The target is a WXG100 family type VII secretion target from Lapillicoccus, possibly a single domain of that protein.

Target sequence: MGVFAKGMDPAVIDASGDKFNQFKTELIDIANAVTSTVQTIHSNWEGTDASQFVSDWNGKKAQVTAAADTLGQLGQKLKSNAQQQQSTSAG

Starting nanobody, numbered sequentially along the chain: QVKLQESGGGLVQPGGSLRLSCASSVPLSRIVIMGWYRQAPGKQRELVAGILSTGKTRYADSVKGRFTISRDDAKNTVFLQMNSLTTEDTAVYYCNAHVLEYPDVVEYWGQGTQVTVSS

In silico complex, binder last:
Amino acid sequence: MGVFAKGMDPAVIDASGDKFNQFKTELIDIANAVTSTVQTIHSNWEGTDASQFVSDWNGKKAQVTAAADTLGQLGQKLKSNAQQQQSTSAG
Amino acid sequence: QVKLQESGGGLVQPGGSLRLSCASSVPLSRIVIMGWYRQAPGKQRELVAGILSTGKTRYADSVKGRFTISRDDAKNTVFLQMNSLTTEDTAVYYCNAHVLEYPDVVEYWGQGTQVTVSS
Repeated sequence: MGVFAKGMDPAVIDASGDKFNQFKTELIDIANAVTSTVQTIHSNWEGTDASQFVSDWNGKKAQVTAAADTLGQLGQKLKSNAQQQQSTSAG
Repeated sequence: QVKLQESGGGLVQPGGSLRLSCASSVPLSRIVIMGWYRQAPGKQRELVAGILSTGKTRYADSVKGRFTISRDDAKNTVFLQMNSLTTEDTAVYYCNAHVLEYPDVVEYWGQGTQVTVSS
């Protein structure tokens, strides 16, 4: 009977935490790439209320950044839980 | 690979209307900015209308009040409704999209559709 038959292996839980931290990084990278693209393209468009176009995107970026922070917090919780399980089992 | 396919161009009398369509081979949720540009003979390509993934729109001053850009996510299609056309609107109209292809945003163009306003 394996120690991990009922729950997840602490190493698997730790790796899942790493995946959430990776997702956080990817979301931030995406937000930065989109921001740069919107700013560059919009600054080259002539005419009217350029700031409103960028301002609308900046509002959505805040939502993406908040989601990235949540993924990071979930990743940290999973890694802490895995570490605690390993310490308990080693005793 | 992203493909953009324009349709709806043609010959129309002054004061008439046309509706252009741009079908995308990828979901519009992957598109950061999509829009319409036009190029008349001997002139530089210019923005006509754009739409962000957030739904915010922008128009060239010369078309404000006459043209409307919209999107249909279920059909992966962006439209340009062109009303009150004048001969100065005669041009090849191009669909343009900036598509998220992590970690980059990549620009794509359609082949263009001719709009001719003539009596």

However plausible they may seem, the structures and binding effects described here were computed, not measured.

The first candidate carried T54I in the nanobody's CDR2, and predicted affinity was essentially unchanged. The threonine had hydrogen-bonded to target D56 and rested against target K60, whereas isoleucine, which has no hydroxyl, only grazed them. A bond from framework Y37 to target W45 also disappeared. These contacts apparently counted for little, and the starting sequence remained the working design.

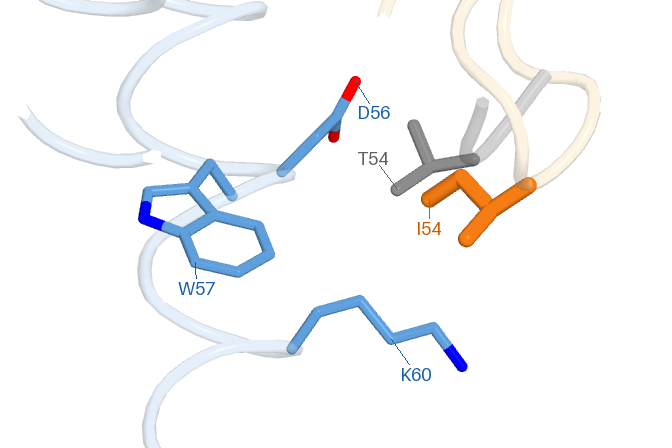
T54I near target D56, W57 and K60, with the old side chain gray, the new one orange and target residues blue. These views use one predicted model apiece and draw its polar contacts as dashes; the text goes by what most predictions agree on, which may be fewer bonds.

With R58N in CDR2 and P103T in CDR3, the modelled interaction became stronger. Asparagine kept the arginine's contact with target W45, added packing against D49, and hydrogen-bonded to the target backbone at D49 instead of E46. Where proline had only brushed target A33, threonine settled against E26, D29 and I30. The nanobody's Y102 switched its hydrogen bond from target D29 to E26, while its I33 and Y37 lost their contacts with W45. Both mutations entered the working design, though their contributions could not be separated.

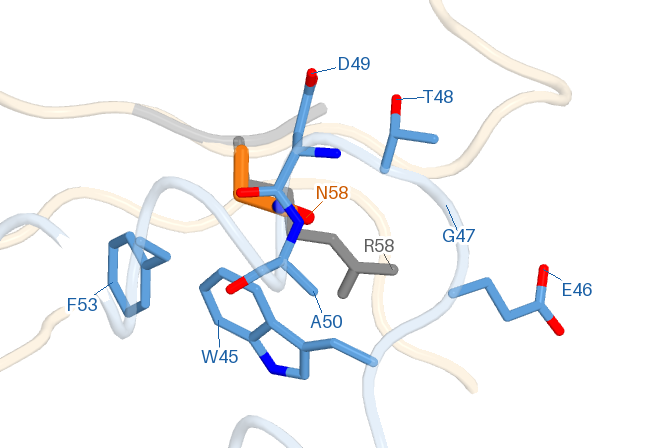
R58N beside the target loop from W45 to A50, and F53.

G50Q in CDR2, combined with Y102W, was expected to reduce affinity sharply. The glycine had lain at the edge of target W45, and the tyrosine had packed against and bonded to target E26. The candidate could not be placed reliably on the target, so crowding by either larger side chain was only a possible explanation.

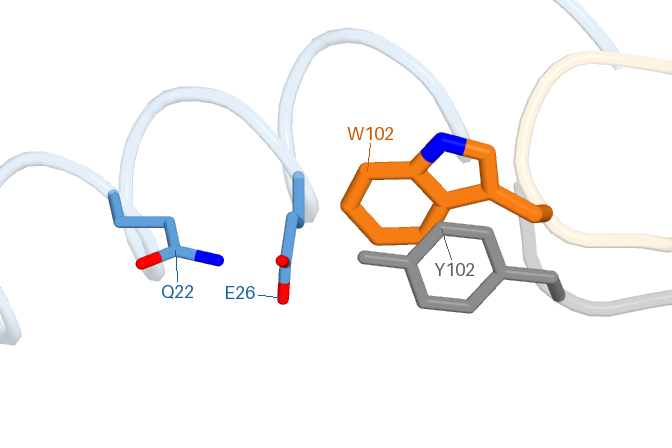
Y102W overlaid on the earlier design's pose, near target Q22 and E26.

T54I, tested in the updated working design, again left the modelled interaction about as strong as before. The bond to target D56 and the packing on K60 gave way to glancing contacts, and the nanobody's K56 slipped off target F53. The threonine hydroxyl seemed dispensable, but replacing it offered nothing, so it stayed.

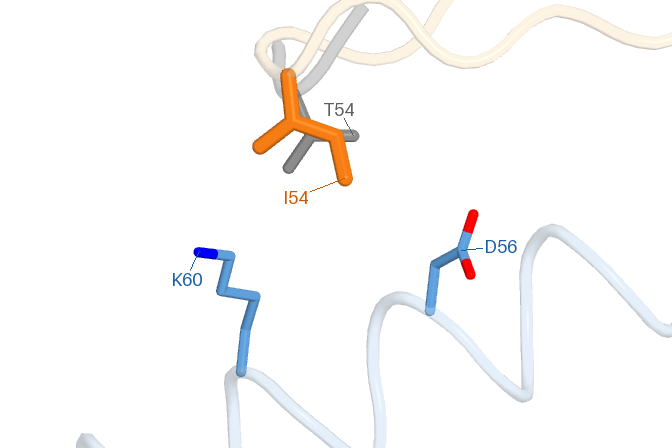
T54I beside target D56 and K60.

The pairing of G50L with L100D in CDR3 greatly weakened the modelled interaction, and no dependable binding geometry emerged. Leucine added bulk where glycine had sat near target W45. Aspartate put a charge in place of a hydrophobic contact with target I30, close to the acidic E26 and D29. Either could have been responsible.

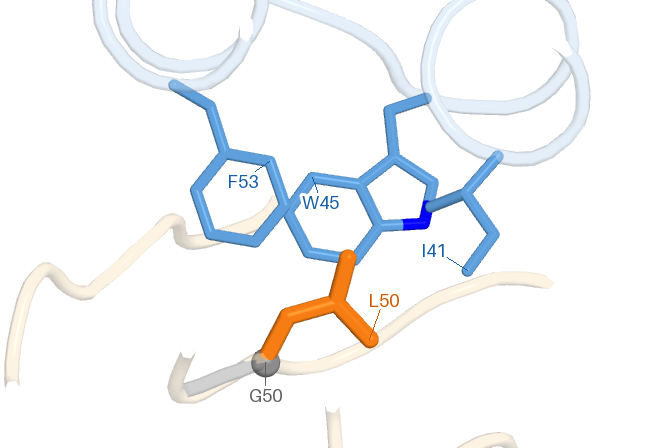
G50L superimposed on the earlier design's pose, with target I41, W45 and F53.

Restoring arginine through N58R, together with D104S in CDR3, had little effect on predicted affinity. Arginine lay against target W45, D49 and A50 without the asparagine's backbone hydrogen bond, and serine, like aspartate, hardly reached target A33. This hinted that T103 mattered more than N58 to the earlier gain, although the second mutation left that uncertain. Neither change was kept.

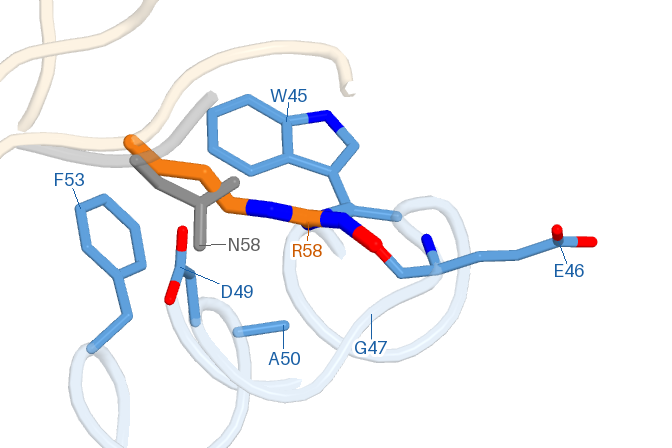
N58R among target W45, E46, G47, D49, A50 and F53.

A candidate with L52I and N58D, both in CDR2, was expected to reduce affinity. Its position on the target was uncertain, leaving only the old contacts as a guide. Isoleucine branches closer to the backbone than leucine and may have fitted target F53 less well. Aspartate could not donate the asparagine's hydrogen bond, and it brought a negative charge next to target D49.

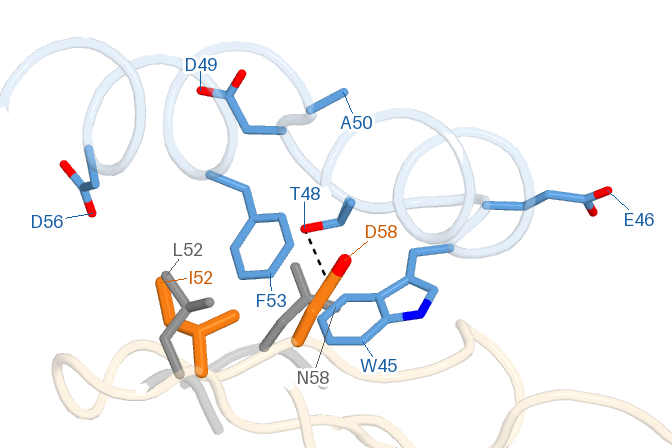
N58D and L52I, with target residues including W45, D49, F53 and D56.

Under N58V and Y102F, the modelled interaction grew much weaker, with no convincing arrangement of the two proteins. Each mutation removed a hydrogen-bonding group, one directed at the backbone of target D49 and the other at target E26. Since arginine had managed without the former bond, its loss alone seemed an insufficient explanation.

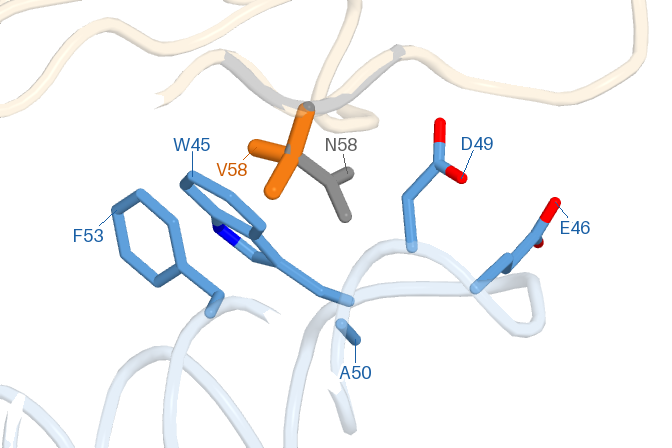
N58V laid onto the earlier design's pose, near target W45, D49 and F53.

T54Y with T103S lowered predicted affinity and gave no trustworthy model of the complex. Tyrosine may have been too large for the space beside target D56 and K60. Serine lacked the threonine's methyl group, which may have helped it pack against target E26, D29 and I30.

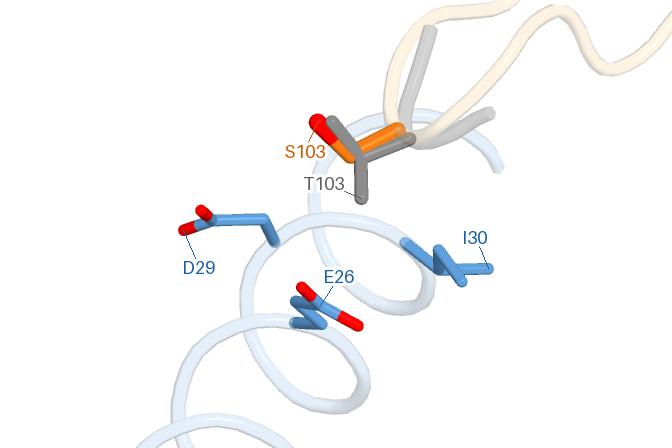
T103S near target E26, D29 and I30.

On its own, T103K was expected to reduce affinity. A lysine might seem well matched to target E26 and D29, but the candidate found no well-defined placement. The site, which includes the hydrophobic I30, probably suited the compact threonine better than a long, charged side chain. The working design kept T103.

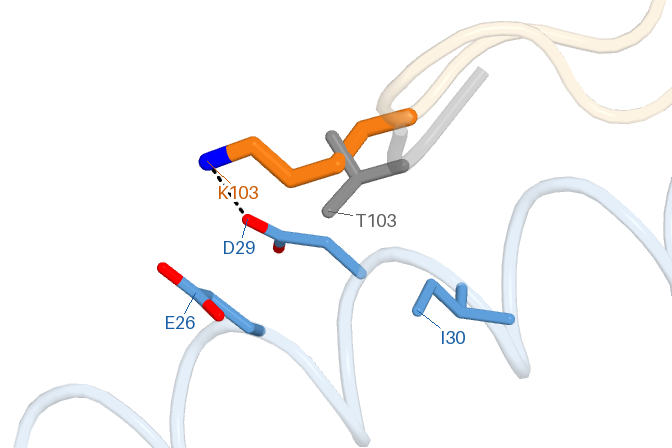
T103K with target E26, D29 and I30.

I51V in CDR2 made no appreciable difference to the modelled interaction. Both residues were only marginally in touch with target F53, so shortening the side chain cost no substantial contact. Isoleucine was retained.

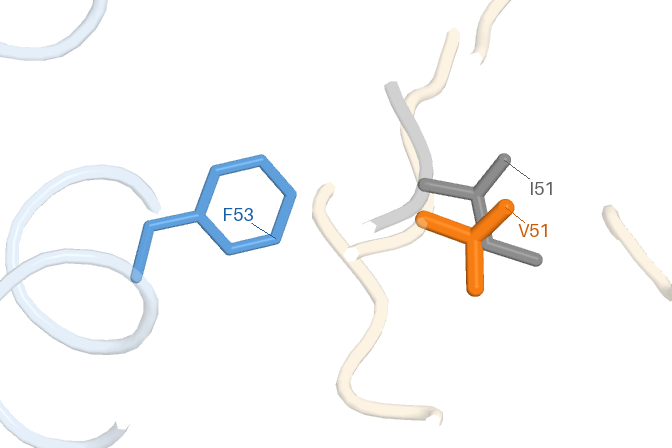
I51V near target F53.

Together, I33F in CDR1 and K56S in CDR2 were expected to enhance affinity. Isoleucine had packed against target V38, I41 and F53; phenylalanine gave up V38 but reached W45, plausibly a good fit for a ring in this hydrophobic, partly aromatic patch. Serine kept the lysine's contact with target F53 and added target D56, and the nanobody's N58 now met F53 as well. The pair joined the working design, with the credit undivided.

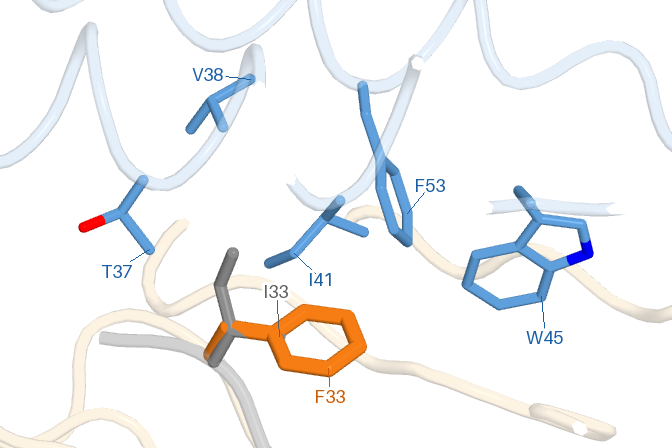
I33F against target T37, V38, I41, W45 and F53.

Combining G50S with T54I made the modelled interaction far weaker, and the complex could not be modelled with confidence. Glycine had skirted target W45 and F53, while threonine had leaned on target D56. Because T54I had been tolerated in earlier backgrounds, suspicion fell on G50S. Even a small side chain there may have crowded the target's aromatic rings.

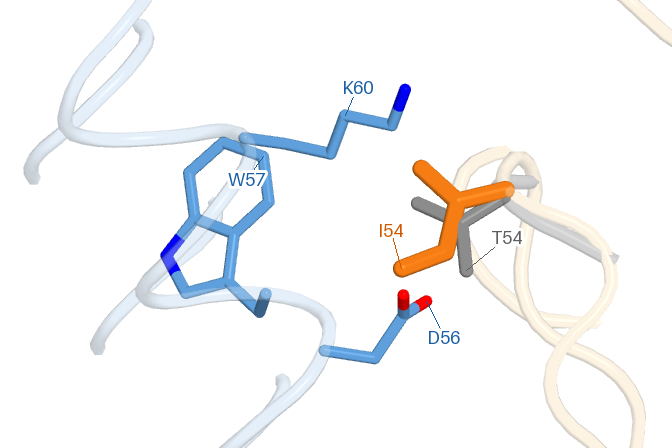
T54I overlaid on the earlier design's pose, with target D56, W57 and K60.

The single mutation Y102L was expected to reduce affinity. Tyrosine had both packed against target E26 and hydrogen-bonded to it, whereas leucine did neither and only skimmed I30. This acidic part of the target appeared to favor a ring tipped with a hydrogen-bond donor.

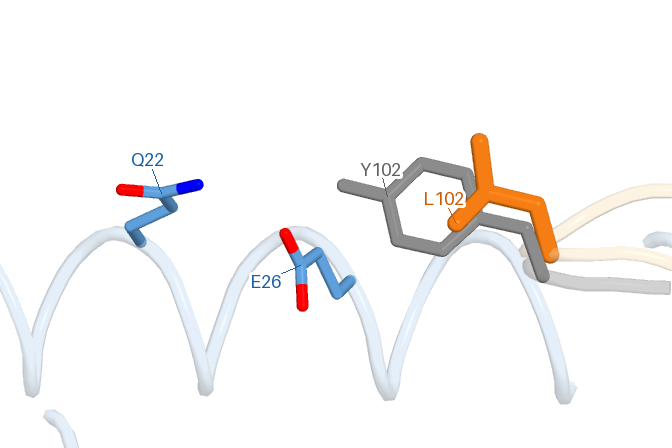
Y102L near target Q22 and E26.

H98N in CDR3 weakened the modelled interaction severely. Histidine and asparagine both packed against target T37, so the contacts did not explain the drop. The ring may have filled the space or supported the CDR3 loop in a way the smaller amide could not.

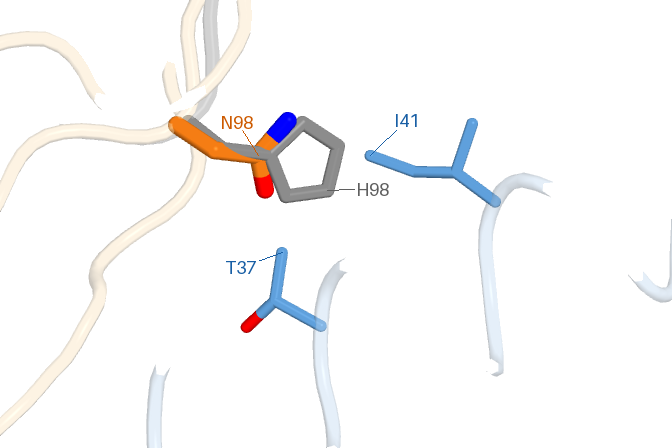
H98N beside target T37 and I41.

For T54V with Y102G, predicted affinity fell. Valine rested on target K60 where threonine had rested on D56. Glycine abandoned both the packing and the bond at target E26, keeping just a faint contact with I30. The resemblance to Y102L made the missing tyrosine the likelier cause.

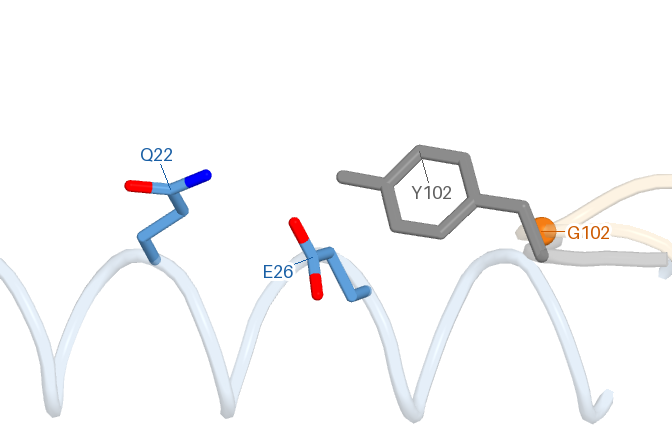
Y102G with target Q22 and E26.

T57N in CDR2 left expected affinity much the same. Threonine had been at the fringe of target Q52 and F53, and asparagine stayed at the fringe of F53. The position seemed peripheral, and the mutation was not adopted.

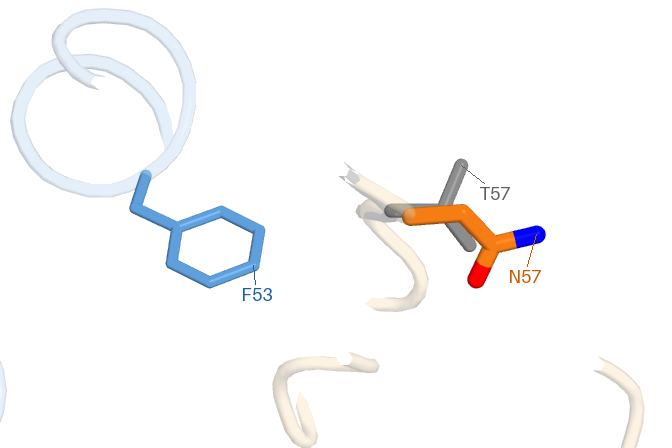
T57N near target F53.

Y59A, at the end of CDR2, was expected to enhance affinity. Tyrosine and alanine alike made only slight contact with target W45 and T48, so the gain had no evident source at the interface. Removing the ring may have let the neighboring backbone settle differently. The mutation became part of the working design.

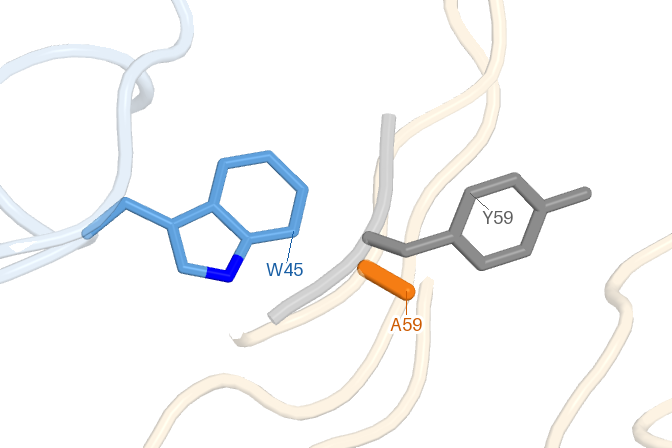
Y59A near target W45.

With L52F and Y102F, the modelled interaction got weaker. F52 reached target I41 as well as F53, but the nanobody's F33 lost its contact with F53, perhaps displaced by the new ring. Framework L47 lost a backbone hydrogen bond to target W45, and T54 came away from target D56. F102 still packed against target E26 but could not bond to it. Neither mutation was kept.

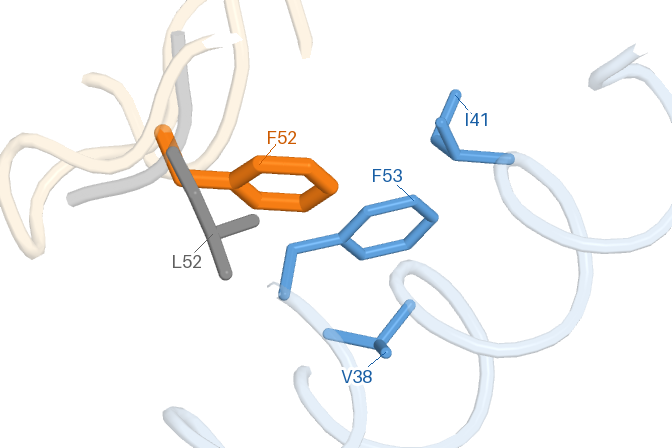
L52F with target V38, I41 and F53.

The best design overall carried I33F, K56S, R58N, Y59A and P103T. It was predicted to bind far more strongly than the starting nanobody, although confidence in its modelled interface was only moderate.

Final sequence: QVKLQESGGGLVQPGGSLRLSCASSVPLSRIVFMGWYRQAPGKQRELVAGILSTGSTNAADSVKGRFTISRDDAKNTVFLQMNSLTTEDTAVYYCNAHVLEYTDVVEYWGQGTQVTVSS

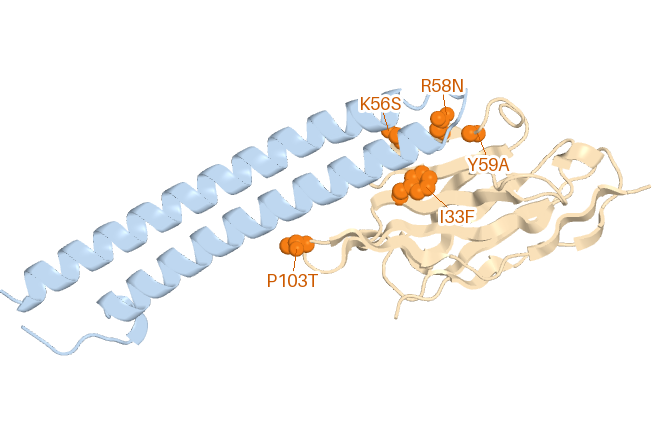
The final complex, with the target pale blue, the nanobody pale orange and side chains that differ from the start as orange spheres.

The predictions favored a binder that covered two neighboring regions of this target. On the hydrophobic patch of target I41, W45 and F53, they favored nonpolar side chains, with the nanobody's F33, L47 and L52 doing the packing. Small polar residues served at the rim, where S56 bonded to target D56 and N58 to the backbone of target D49, though arginine at 58 also appeared acceptable. Alanine was preferred to tyrosine at 59, for reasons that remained unclear.

Along the target helix from E26 to T37, the predictions favored histidine at nanobody position 98 against T37, a tyrosine at 102 to pack on and bond to E26, and a compact threonine at 103 against E26, D29 and I30. The nanobody's V32, L100 and V105 supplied further nonpolar packing along this helix.

The clearest changes to avoid were asparagine at 98, loss of the tyrosine at 102 and lysine at 103. Any side chain at 50 also looked risky, although that glycine was only ever replaced alongside another mutation. Modest substitutions at 51, 54, 57 and 104 could be tolerated but brought no predicted gain.